# A nanobody against the helical surface of tetratricopeptide repeat protein 30

The nanobody covers a mostly helical patch of tetratricopeptide repeat protein 30, where leucines and a tyrosine lie among asparagines, glutamines and glutamates. Every structure here is modelled, and every outcome comes from comparing computed interfaces rather than from measurement.

Target sequence: MTAIKDGEYTATIYKLIKDGQYVEAIHILNSQLQKHTKSRAALSLLGYCYYHIQDFTNSAECYEQLTQLHPEVEEYKVYYAQSLYKAGAYPEATKASFVLDNPSSHIKVRRVPSAALKI

Starting nanobody: QVQLQESGGGLVQAGGSLRLSCAASGRTDSDLNMGWFRQAPGKEREFVTAIRALTGTTNYADSVKGRFTISRDNAKNTAYLQMNSLKPEDTAVYYCAGSNGFLLRNADNYDYWGQGTQVTVSS

Residues are numbered sequentially along each chain, not by an antibody scheme. The starting nanobody binds in the model through CDR3, its third complementarity-determining loop. All changes are in the binder, and each mutant is made from, and compared with, the best design so far.

## CDR3 against the target helices

Q: What is the effect of p.Thr57Ser + p.Gly101His + p.Phe102Pro, the first in CDR2 and the others in CDR3?

A: The combination is predicted to be helpful and is carried forward. Gly101 offers only a backbone hydrogen bond to target Gln34, whereas His101 hydrogen-bonds to the backbone and side chain of target Asn30 and rests against Asn30, Leu33 and Gln34. Pro102 keeps the phenylalanine's contacts with target Leu33 and Thr37 but gives up Leu43 and Gln65. Binder position 57, previously without a steady partner, grazes target Gln68.

The pose also shifts. Binder Arg52 and Lys65 gain salt bridges to target Glu61 and Glu92, respectively, and binder Arg105 meets target Thr57. Binder Asn100 loses its backbone bond to target Gln34, and binder Leu103 leaves target Tyr50 and Asn58. No single change can take the credit.

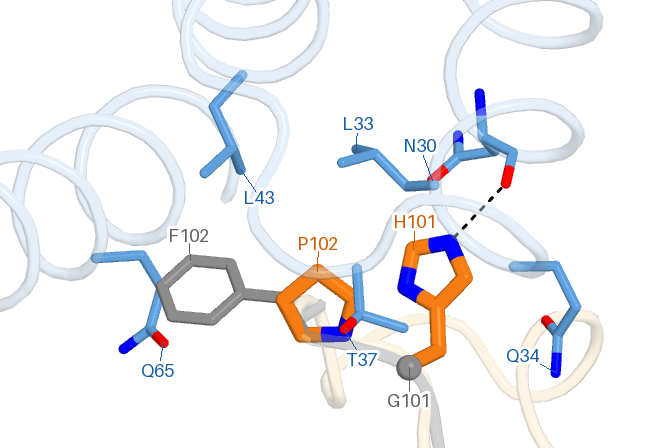
Close-up of p.Gly101His + p.Phe102Pro with the old binder laid onto the new pose, showing old side chains in gray, new ones in orange, and target Asn30, Leu33, Gln34, Thr37, Leu43 and Gln65 in blue. Throughout, dashed lines are the polar contacts of just the one model drawn; the discussion ignores those that don't recur across predictions.

Q: How does p.Arg105Thr, further along CDR3, fare?

A: It is computed to be strongly unfavorable, so arginine stays. Arg105 lies against target Thr57 and Glu61, while the mutant cannot be placed reliably. A short, neutral side chain may be a poor substitute for a long, positive one beside a glutamate.

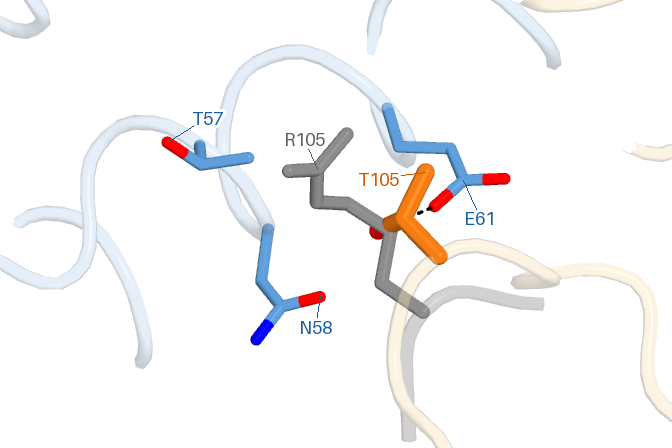
The p.Arg105Thr change with target Thr57, Asn58 and Glu61.

Q: What about p.Asn106Arg at the next position?

A: This change is predicted to be helpful and is kept. Asn106 only brushes target Tyr50, whereas arginine also reaches Ile26, His27 and Asn30. Its length may be the advantage, though such light contacts make a thin explanation.

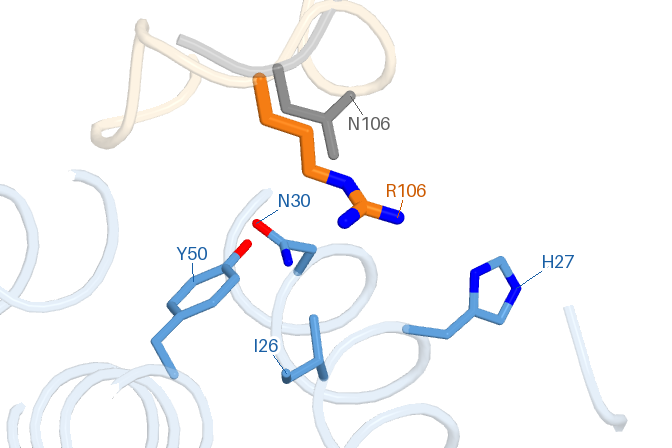
The p.Asn106Arg change with target Ile26, His27, Asn30 and Tyr50.

Q: What follows from exchanging one nonpolar CDR3 side chain for another in p.Leu103Met?

A: The exchange is computed to be favorable, and this mutant becomes the best design so far. Leucine touches target Leu43, Leu46, Glu61 and Cys62. Methionine drops Leu43, keeps the others and adds Tyr50 and Asn58, suggesting that a flexible, unbranched chain fits this partly nonpolar site better.

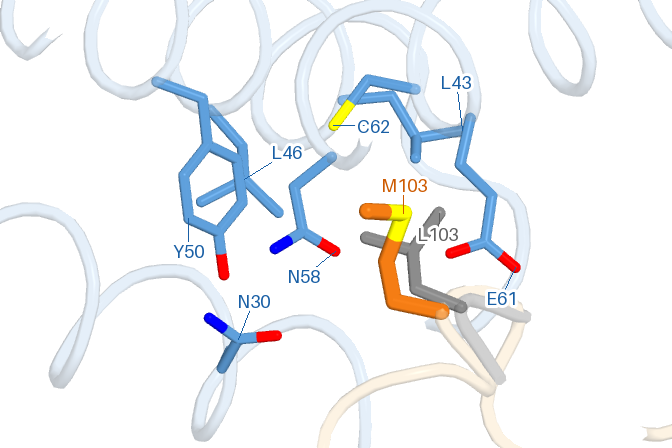
The p.Leu103Met change among target residues including Leu43, Leu46, Tyr50, Asn58, Glu61 and Cys62.

Q: How does the small polar side chain of p.Arg105Ser do?

A: Serine is predicted to be very harmful and is not adopted. It hydrogen-bonds to target Glu61 but lacks the arginine's contact with target Thr57. The new bond apparently cannot replace what arginine supplies.

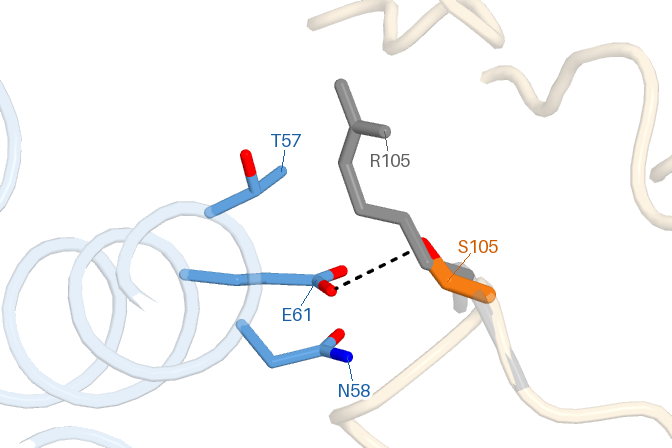
The p.Arg105Ser change beside target Thr57, Asn58 and Glu61.

## Polar contacts from CDR2 and CDR3

Q: What does p.Arg52Tyr do in CDR2?

A: It is predicted to be harmless but brings no clear gain, so Arg52 remains. Arginine forms a salt bridge with target Glu61 and both hydrogen-bonds to and leans on Gln65. Tyrosine hydrogen-bonds to Glu61 and still leans on Gln65, while binder Ser57 gains a hydrogen bond to target Glu64. Gains and losses may roughly cancel.

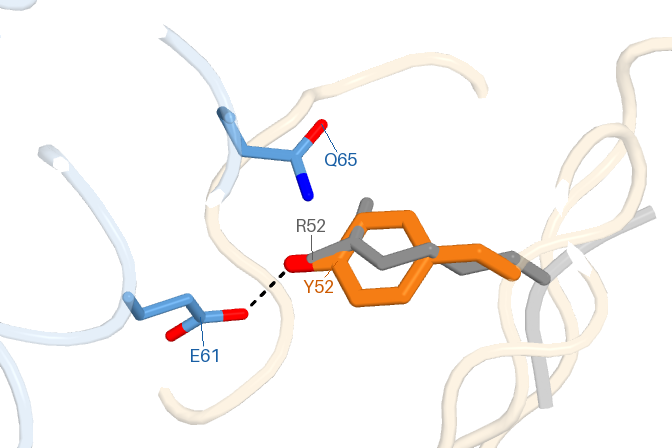
The p.Arg52Tyr change with target Glu61 and Gln65.

Q: And p.Asn109Leu, late in CDR3?

A: This mutant is computed to be unfavorable and is set aside. Leucine still touches target Asn30, but its side chain cannot make the asparagine's hydrogen bond, and binder Arg106 loses its contact with Asn30 too. Binder Pro102 gains a backbone bond to target Gln65 and binder Leu104 settles against target Glu61, seemingly without making up the loss.

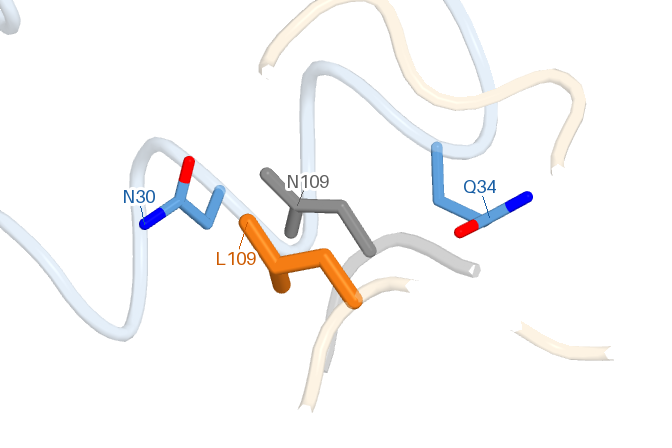
The p.Asn109Leu change with target Asn30 and Gln34.

## The middle of CDR3

Q: What happens with p.Pro102Ser?

A: The change is predicted to be very harmful, and proline is retained. In the best design so far, Pro102 nestles against target Leu33, Thr37 and Leu43. Serine yields no dependable pose, perhaps because it offers less nonpolar surface and loosens the loop.

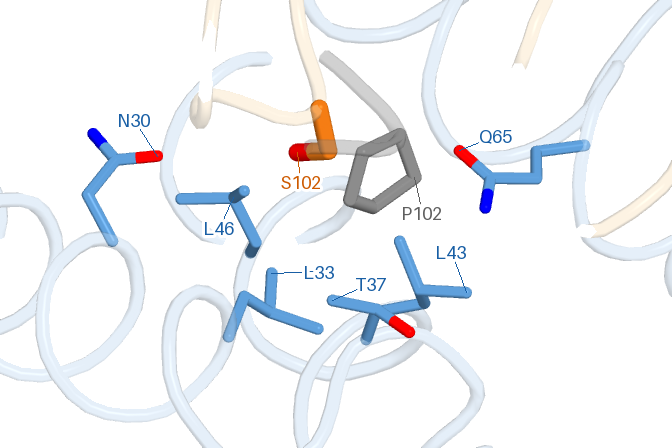
The p.Pro102Ser change with target Asn30, Leu33, Thr37, Leu43, Leu46 and Gln65.

Q: How does a large aromatic ring fare in p.Arg105Trp?

A: Tryptophan is computed to be highly unfavorable and is dropped. Arginine rests on target Thr57, but this mutant's placement is too uncertain to assign contacts. Bulk alone does not seem to be what the position needs.

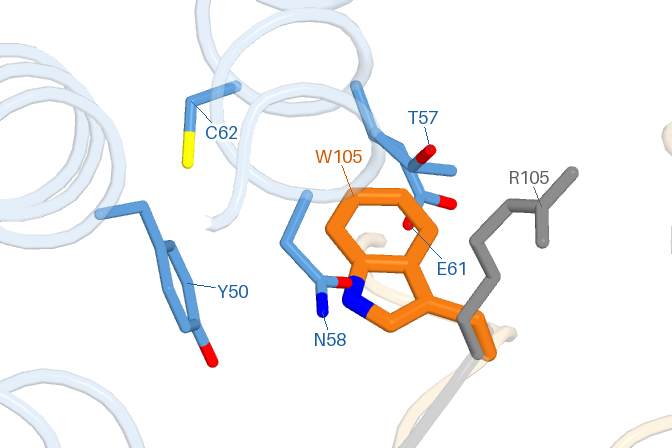
The p.Arg105Trp mutant laid onto the earlier design's pose, with target Tyr50, Thr57, Asn58, Glu61 and Cys62.

Q: What of the smaller, polar ring in p.Arg105His?

A: Arginine stays, as histidine is predicted to be severely harmful. His105 touches target Thr57 and Glu61 and hydrogen-bonds to Glu61 through both backbone and side chain, so the contacts do not explain the result. Charge might, since histidine is mostly neutral at physiological pH.

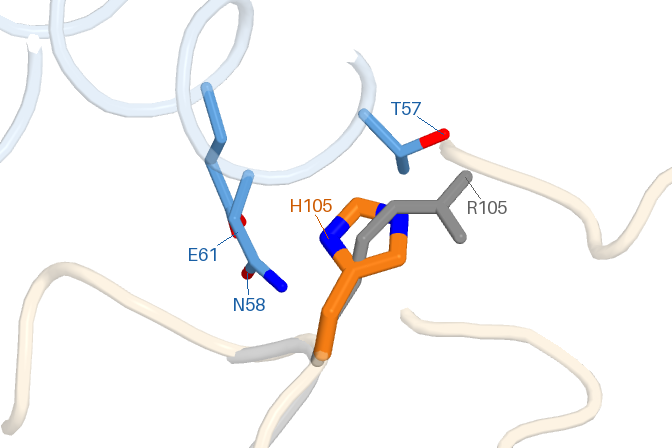
The p.Arg105His change with target Thr57, Asn58 and Glu61.

## The CDR1 loop

Q: What is the effect of p.Thr28Ile in CDR1?

A: It is computed to be favorable and joins the best design so far. Neither residue contacts the target steadily. Elsewhere, binder Arg106 gains a hydrogen bond to target Tyr50, so the benefit may be indirect, by a route the contacts do not reveal.

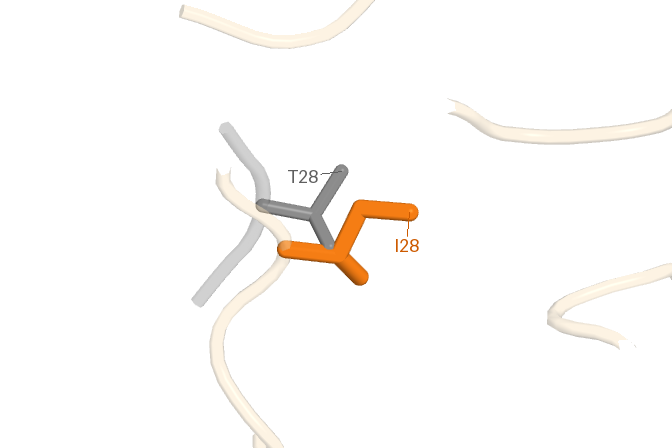
The p.Thr28Ile change, with no target residue near enough to draw.

## CDR2 and the length of CDR3

Q: How does p.Arg52Phe + p.Pro102Ala + p.Leu104Phe, spanning CDR2 and CDR3, turn out?

A: Together these changes are predicted to be very harmful, and none is kept. Beforehand, binder Arg52 engages target Glu61 and Gln65, Pro102 sits on target Leu33, Thr37 and Leu43, and the Leu104 backbone hydrogen-bonds to target Glu61. The mutant has no trustworthy pose. Losing the salt bridge or the proline ring could matter, but their effects cannot be separated.

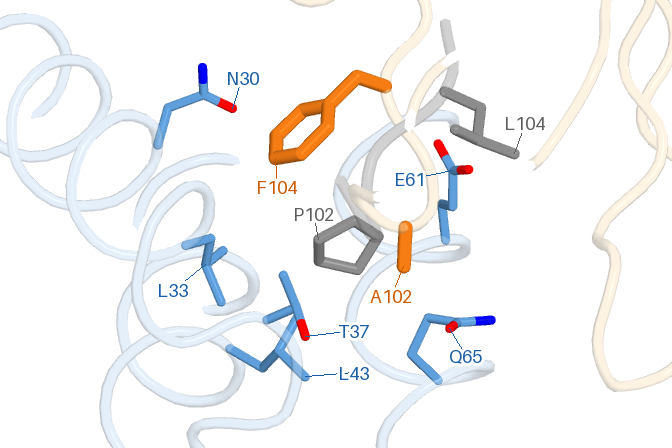
The p.Pro102Ala + p.Leu104Phe changes laid onto the earlier design's pose, with target Asn30, Leu33, Thr37, Leu43, Glu61 and Gln65.

Q: What if p.Pro102Tyr puts an aromatic ring back at this CDR3 position?

A: The result is computed to be strongly unfavorable, so proline stays. Pro102 fits against target Leu33, Thr37 and Leu43, while the tyrosine mutant cannot be positioned with confidence. Since both serine and tyrosine fare badly, proline's compact, rigid ring may be what suits this pose.

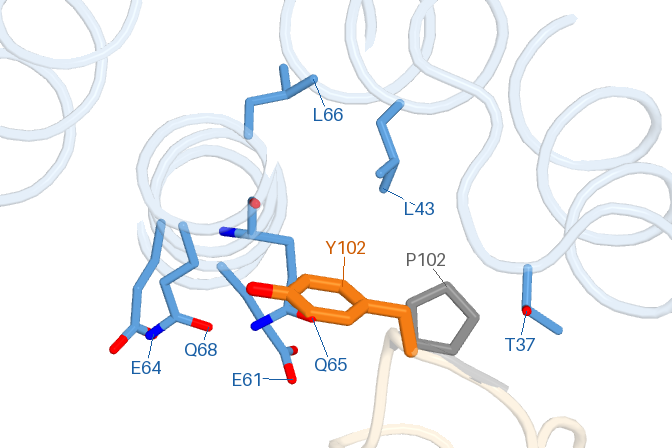
The p.Pro102Tyr mutant laid onto the earlier design's pose, with target residues including Thr37, Leu43, Glu61, Glu64 and Gln65.

Q: What does the added flexibility of p.Arg105Gly do?

A: Glycine is predicted to be highly harmful and is rejected. It removes the side chain of the residue that meets target Thr57, and no reliable pose emerges. Every replacement tried here lacks arginine's combination of reach and positive charge, which plausibly suits nearby target Glu61 and Glu64.

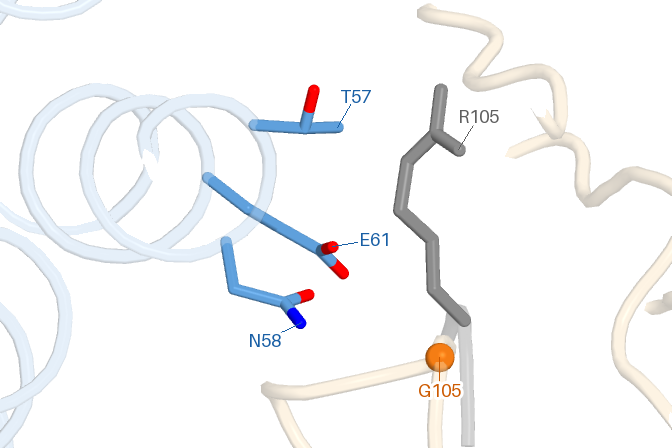
The p.Arg105Gly change with target Thr57, Asn58 and Glu61.

Q: How does p.Ser99Thr, near the start of CDR3, compare?

A: It is computed to be about neutral, and serine is retained. Ser99 has no steady target partner, and threonine merely grazes target Gln34, probably too lightly to matter.

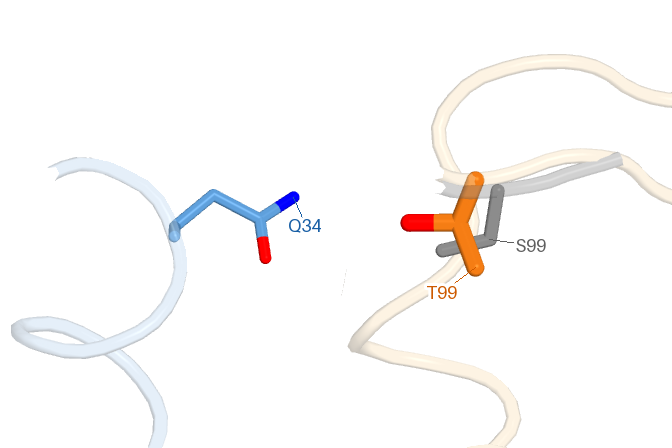
The p.Ser99Thr change with target Gln34.

## The whole interface

The overall best design carries p.Thr28Ile + p.Thr57Ser + p.Gly101His + p.Phe102Pro + p.Leu103Met + p.Asn106Arg. It is computed to be far more favorable than the start, and its interface is predicted with confidence.

Final nanobody: QVQLQESGGGLVQAGGSLRLSCAASGRIDSDLNMGWFRQAPGKEREFVTAIRALTGSTNYADSVKGRFTISRDNAKNTAYLQMNSLKPEDTAVYYCAGSNHPMLRRADNYDYWGQGTQVTVSS

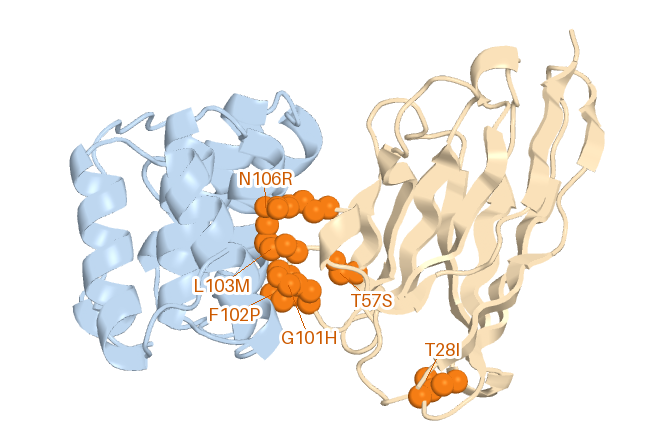
The final complex, with the target pale blue, the binder pale orange and side chains that differ from the start as orange spheres.

The predictions favor a CDR3 with a nonpolar center: compact proline at 102 against target Leu33, Thr37 and Leu43, and flexible methionine at 103 against target Leu46, Asn58, Glu61 and Cys62. They strongly favor arginine at 105, beside target Thr57.

Polar residues surround this center. Binder His101 and Asn109 hydrogen-bond to target Asn30, Arg106 to target Tyr50, Asp111 to target Gln34, and the Leu104 backbone to target Glu61. Binder Arg52 and framework Lys65 pair with target Glu61 and Glu92, respectively, although tyrosine does about as well at 52. Isoleucine is favored at 28 despite having no steady contact.

The predictions argue against replacing Arg105, even when new hydrogen bonds appear, against serine or tyrosine at 102, and against trading the amide at 109 for leucine.